Nanobody variants against a reactive intermediate/imine deaminase

Target, from a Candidatus Saccharibacteria bacterium: MTTQTFGPYSPIRQAGNTYYISGQVGVDPETKQAPADIASQTKQVMRNMQTVLAEAGLQLSDVVKVGIMLRDMADFTIVNETYQTYFEPPRPARSTVAVRELPRVGGENPILVEIEAIAHKSDAGGAQ

Starting nanobody, numbered sequentially: EVQLVESGGGLVQAGGSLRLSCVASGIAISEAFLAWYRQPPGNERDWVATIIDDNTAIADSVKGRFTVSRDNAKNTLYLQMNSLEPEDTATYYCWDLSRKIWGQGTLVTVSS

Modelled complex:
């Protein structure tokens, strides 16, 4: 598997049973473009997150904390509508902020959302 | 031009079932980001269910009674409503999250 990055960092780092997933942006790894709208970018972020997790043998259900960075807080509701389809309760703990800018890596479209995560895997393989 | 057209509403007794349809034109529903909302009389629109690809989310108030699905061949989003209660009386709307487009709505009335 090839995991996309846009600079000098790891997509995922393990420390004990805890995994730190770098901020994912809504860039399609095949086209190298981000879609124009916030809902499509959020979907692509979640797909990219799943790819990174899978390389470490993890699933979204292993995620315990999420940080969301938005270009504009006006997108909060649509991001939530999209995001909520990816997590069954209990959902990860979460913070959400608006930021001045996000990385200019979306090709023709600006990056509107970035999501980072922390995952945890039990030693005994217990489900969360 | 993208359009969403709901149908299947009507009068039903409590405990009954209905299936609502939302037919899309101008887009492929397989690529759309779709949700159901409802507006009870005299109230604001409330979220009911969302489907994106094969992922779904259902509002707590209807979880276990309502399911959302789609048929890509018919370009149609569905809301299956079981064990209907008078509180489910509302106009039900189809919503495209990415294009920010509403359908016209279909009225569901649940009698006691």
């Amino acid at each position: 598997m090839t995991t996309q990055t846009f600079g000098p960092y790891s997509p995922i780092r393990q420390a004990g049973n805890t995994y730190y997933i770098s901020g994912q942006v809504g860039v399609d790894p095949e086209t190298k473009q981000a879609p124009a709208d916030i809902a499509s970018q959020t979907k692509q972020v979640m797909r990219n997150m799943q790819t990174v997790l899978a390389e470490a043998g993890l699933q979204l259900s292993d995620v315990v904390k999420v940080g969301i960075m938005l270009r504009d807080m006006a997108d909060f509701t649509i991001v939530n509508e999209t995001y909520q389809t990816y997590f069954e309760p209990p959902r990860p703990a979460r913070s959400t902020v608006a930021v001045r800018e996000l990385p200019r890596v979306g090709g023709e479209n600006p990056i509107l959302v970035e999501i980072e995560a922390i995952a945890h895997k039990s030693d005994a393989g217990g489900a969360q | 031009e993208v359009q969403l057209v709901e149908s299947g509403g009507g009068l039903v007794q409590a405990g009954g079932s209905l299936r609502l349809s939302c037919v899309a034109s101008g887009i492929a529903i397989s690529e759309a980001f779709l949700a159901w909302y409802r507006q009870p009389p005299g109230n604001e629109r409330d979220w009911v269910a969302t489907i994106i690809d094969d992922n779904t989310a259902i509002a707590d108030s209807v979880k276990g009674r309502f399911t959302v699905s789609r048929d890509n061949a018919k370009n149609t989003l569905y809301l299956q409503m079981n064990s209907l209660e008078p509180e489910d009386t509302a106009t039900y709307y189809c919503w495209d999250l990415s294009r920010k487009i509403w359908g016209q709505g279909t009225l569901v009335t649940v009698s006691s």

All structures and outcomes here are computed, with each change judged from a predicted interface rather than measured.

1. What does F33→I/N55→Y do to the starting binder? Prediction: The modelled interface improves, and both substitutions are kept. In CDR1, I33 still rests against target A39 and K43 but loses S40. In CDR2, Y55 retains asparagine's contacts with target T85 and Y86, reaches L60 and hydrogen-bonds to Q50. A hydroxyl-tipped ring plausibly suits this partly polar patch, though neither change is tested alone.

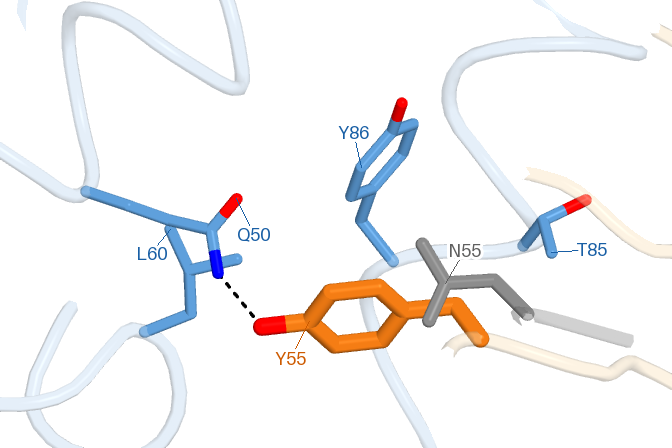
N55→Y beside target Q50, L60, T85 and Y86, with the old side chain gray, the new one orange and the target blue. The close-ups each come from a single predicted structure, whose polar contacts are dashed; the description keeps to bonds found in a majority of the models.

2. How does T56→I in CDR2 compare with the best design so far? Prediction: There is little change, and T56 stays. Both side chains only graze target T85, so the greasier one probably finds little surface to bury.

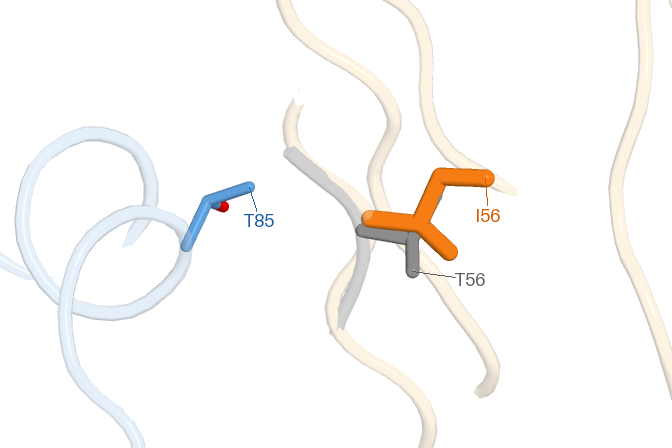
T56→I near target T85.

3. What follows from T56→P/W95→V? Prediction: A large loss, with no reliable binding pose, so the pair is dropped. Binder T56 and the CDR3 residue W95 only brush target T85 and E81, respectively, which explains little. Proline may distort CDR2, or removing tryptophan may leave a cavity.

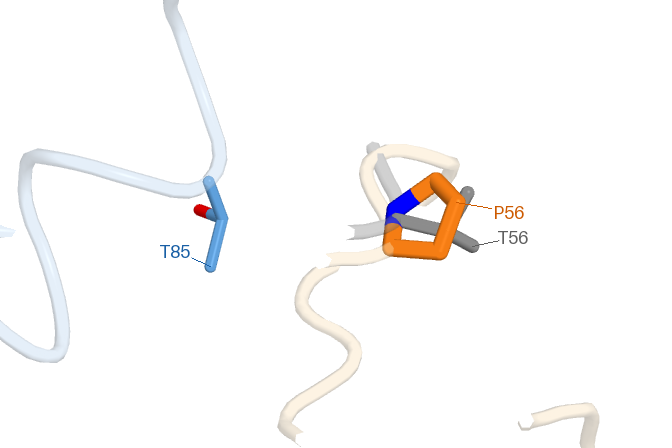
T56→P near target T85.

4. How does I33→N/Y55→R fare? Prediction: About level with the best design so far, which stands. Binder N33 trades packing against target A39 and K43 for a hydrogen bond to K43. R55 still lies against target T85 and Y86 but gives up Q50 and L60. The new bond and added packing elsewhere may offset the lost contacts.

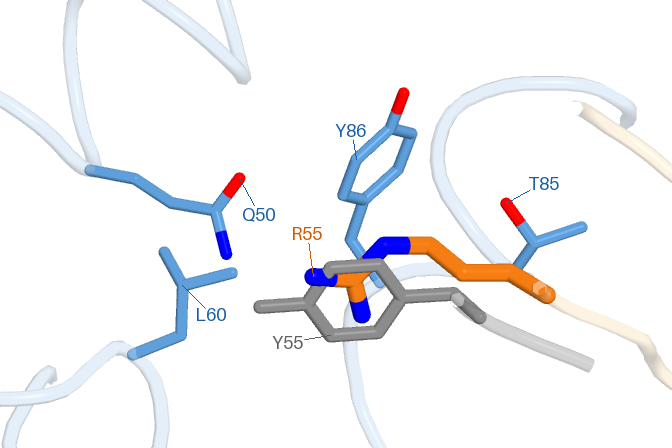
Y55→R with target Q50, L60, T85 and Y86.

5. What is the effect of I33→H? Prediction: The modelled interface deteriorates sharply, and I33 is retained. Isoleucine sits against target A39 and K43, whereas the histidine variant cannot be placed with confidence. The contacts leave this unexplained, since the starting design accommodates a ring here and polar asparagine is tolerated in variant 4.

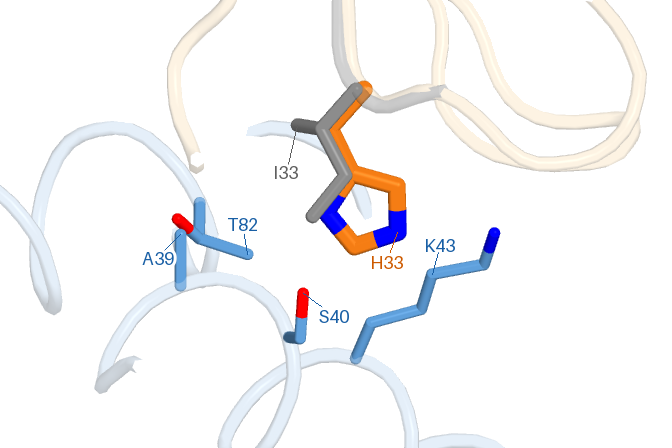
I33→H overlaid on the earlier pose, near target A39, S40, K43 and T82.

6. What happens with D53→S in CDR2? Prediction: A large loss, so D53 stays. The aspartate forms salt bridges with target K43 and R47, and with serine no dependable pose emerges. A neutral hydroxyl cannot balance those positive charges, which suggests that this charge pairing anchors the binder.

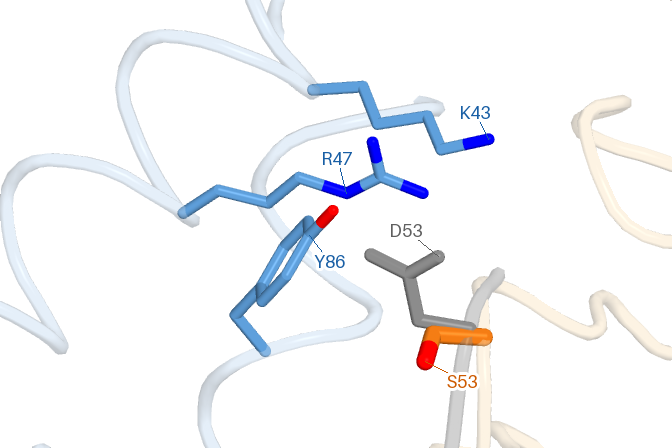
D53→S overlaid on the earlier pose, with target K43, R47 and Y86.

7. Where does I52→M/Y55→D lead? Prediction: To a large loss, and both are discarded. Binder I52 nestles among target K43, T82, T85 and Y86, while Y55 extends to Q50 and L60. The variant finds no convincing pose. Flexible methionine may fit poorly, or a short, charged aspartate may be a poor replacement for the ring.

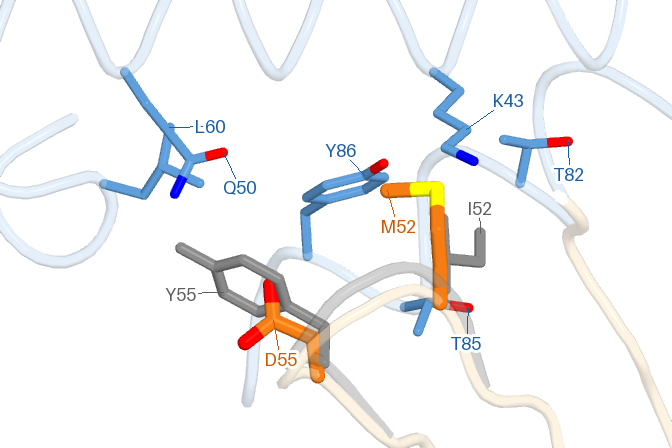
I52→M/Y55→D overlaid on the earlier pose, with target K43, Q50, L60, T82, T85 and Y86.

8. What about I52→L/Y55→E? Prediction: The modelled interface deteriorates severely, and neither is adopted. No trustworthy pose replaces the packing of binder I52 and Y55 against target T85 and Y86. Leucine branches farther from the backbone than isoleucine, and glutamate brings negative charge to a largely uncharged patch. Either could be responsible.

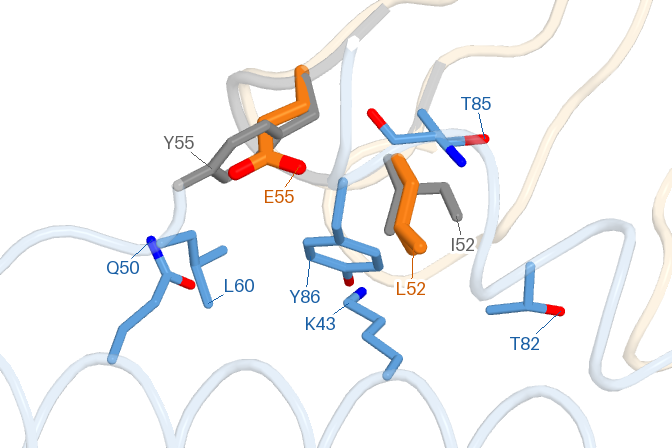
I52→L/Y55→E overlaid on the earlier pose, with target K43, Q50, L60, T82, T85 and Y86.

9. How does Y55→H/T56→R compare? Prediction: It makes no appreciable difference and is not carried forward. Binder H55 holds on to target T85 and Y86 but loses Q50 and L60, while R56 only skims T85 and E88. As in variant 4, the bond to Q50 appears dispensable, at least alongside a second change.

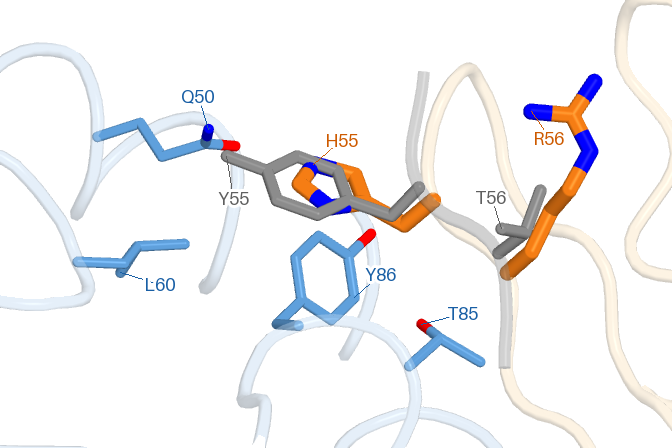
Y55→H/T56→R with target Q50, L60, T85 and Y86.

10. What does I52→V do? Prediction: A gain, making this the best design so far. Valine touches the same target residues: K43, T82, T85 and Y86. Nearby, binder T50, D53 and A57 add packing against target T85, K43 and Q84, respectively. Shedding one carbon while keeping the branch next to the backbone may let CDR2 settle closer to the helices.

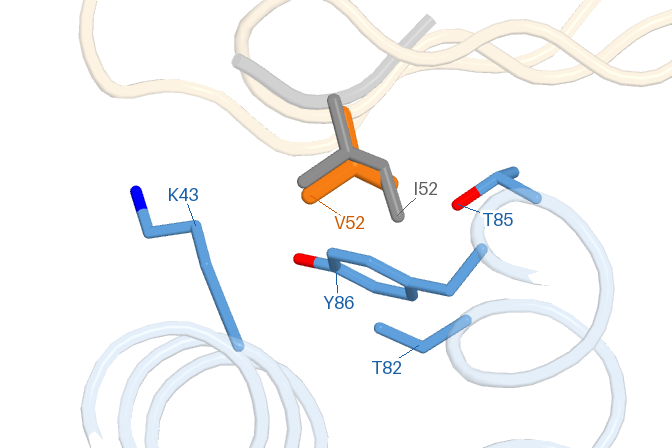
I52→V among target K43, T82, T85 and Y86.

11. What comes of A57→H in CDR2? Prediction: The modelled interface deteriorates, so A57 remains. Histidine keeps alanine's contacts with target Q84 and T85 and adds a hydrogen bond to R91, while binder K63 gains a salt bridge to target E88. These additions do not explain the loss, though the ring may be awkward to accommodate. More contacts need not mean a better design.

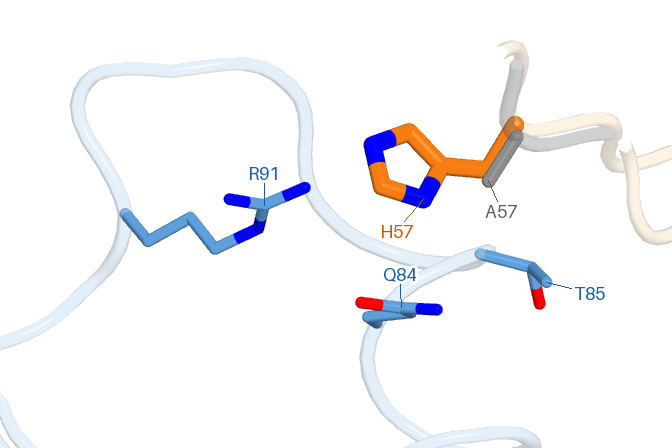
A57→H with target Q84, T85 and R91.

12. How does S98→W in CDR3 fare? Prediction: A large loss, and serine is kept. Binder S98 lies against D37 in a target loop, and the tryptophan variant has no reliable pose. The site may simply lack room for so bulky a side chain.

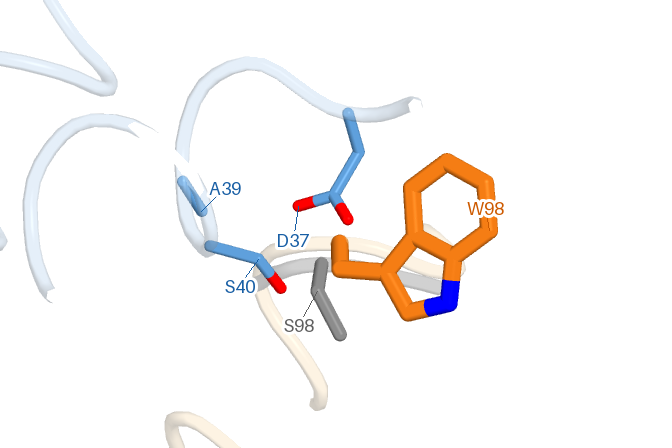
S98→W near target D37, A39 and S40.

13. What is the result of V52→M/L97→V? Prediction: A steep loss, with no credible pose, so both are set aside. Binder V52 fits against target K43, T82, T85 and Y86, and L97 in CDR3 leans on E81. Methionine may crowd the first site, or valine may fall short of the second. Both variants carrying M52 fare badly, but each includes another change.

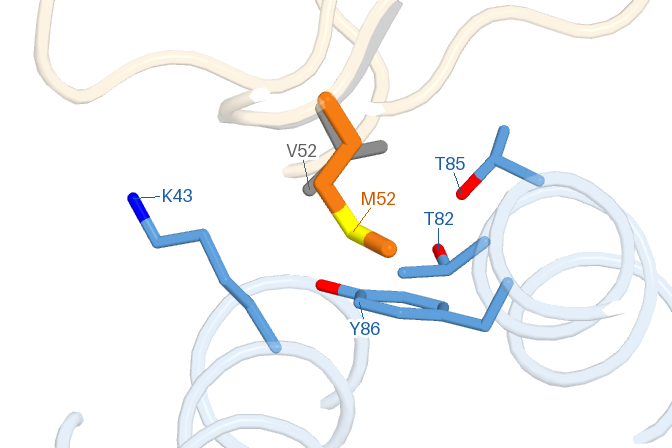
V52→M overlaid on the earlier pose, with target K43, T82, T85 and Y86.

14. What happens with Y55→W/S98→R? Prediction: The modelled interface deteriorates greatly, and the pair is dropped. The variant has no settled pose. Tryptophan is larger than binder Y55 and lacks its hydroxyl beside target Q50. Arginine might be expected to pair with target D37, yet its bulk could be a problem, as suggested for W98. The two effects cannot be separated.

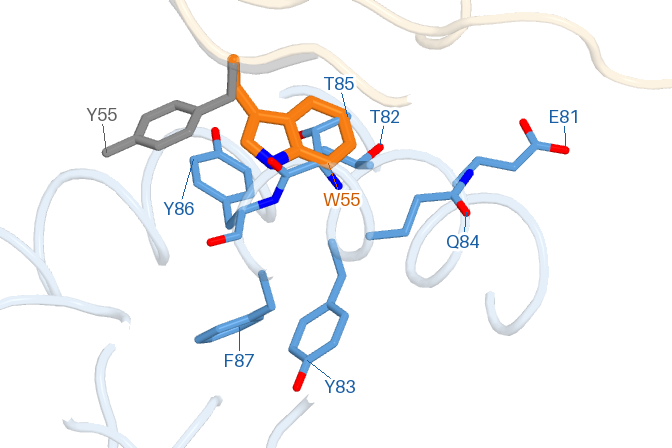
Y55→W overlaid on the earlier pose, near target residues E81 through F87.

15. What does I29→V/T56→I do? Prediction: The modelled interface improves, and both are carried forward. Binder position 29, in CDR1, makes no consistent target contact before or after, and position 56 still only grazes target T85, so the contacts do not explain the gain. T56→I alone was neutral in an earlier design. An indirect effect on loop shape is possible, but neither substitution can take sole credit.

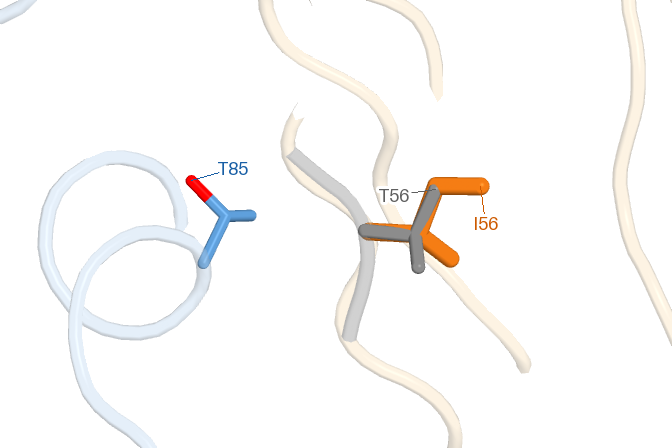
T56→I near target T85.

16. How does V52→S/S98→H fare? Prediction: A large loss, leaving the best design so far unchanged. The variant cannot be positioned confidently. Serine removes the nonpolar surface that binder V52 presents to target K43, T82, T85 and Y86, while histidine adds bulk beside target D37. Either could weaken the fit.

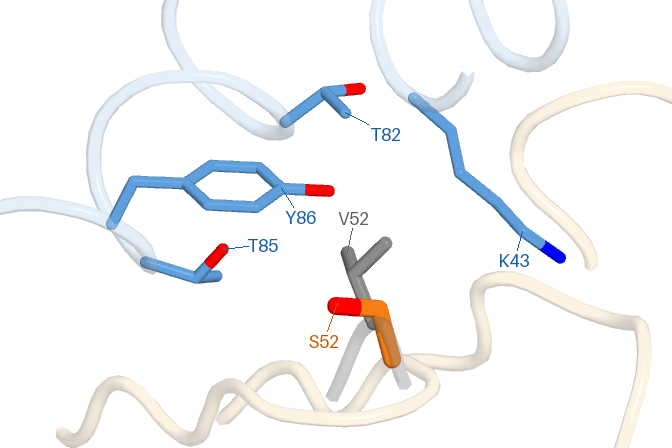
V52→S overlaid on the earlier pose, with target K43, T82, T85 and Y86.

The best design overall is variant 15, which carries I29→V/F33→I/I52→V/N55→Y/T56→I. Its interface is confidently modelled and represents a large predicted gain over the start.

Final nanobody: EVQLVESGGGLVQAGGSLRLSCVASGIAVSEAILAWYRQPPGNERDWVATIVDDYIAIADSVKGRFTVSRDNAKNTLYLQMNSLEPEDTATYYCWDLSRKIWGQGTLVTVSS

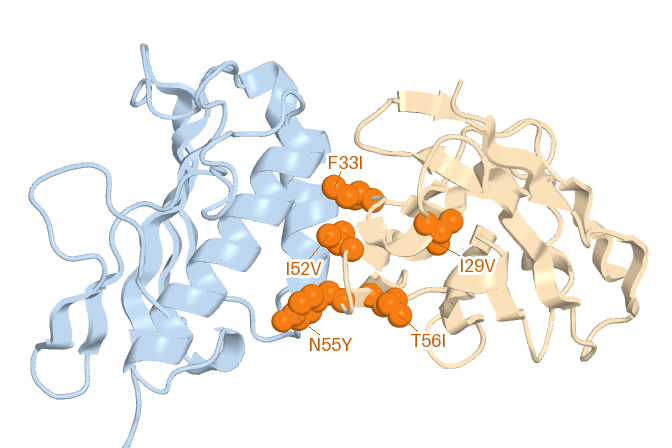
The final complex, with the target pale blue, the binder pale orange and side chains that differ from the start as orange spheres.

On this mostly helical target surface, the predictions favor a close-fitting CDR2 with negative charge facing target K43 and R47. Binder D53 supplies that charge, joined in the final model by E31. Position 52 does best with small, branched, nonpolar valine against target T82, T85 and Y86. Tyrosine at 55 extends the contact to target Q50 and L60, although arginine and histidine are tolerated in paired changes. Isoleucine at 33 covers target A39 and K43. Binder framework residues Y37 and W47, together with T50, hydrogen-bond to target E81, and L97 rests against it.

The predictions also favor keeping binder positions 57 and 98 small, and they argue against D53→S, I33→H, A57→H and S98→W, each of which loses on its own. Methionine, leucine or serine at 52, acidic residues or tryptophan at 55, proline at 56, valine at 95 or 97, and arginine or histidine at 98 also warrant caution, though their predicted losses come only from paired substitutions.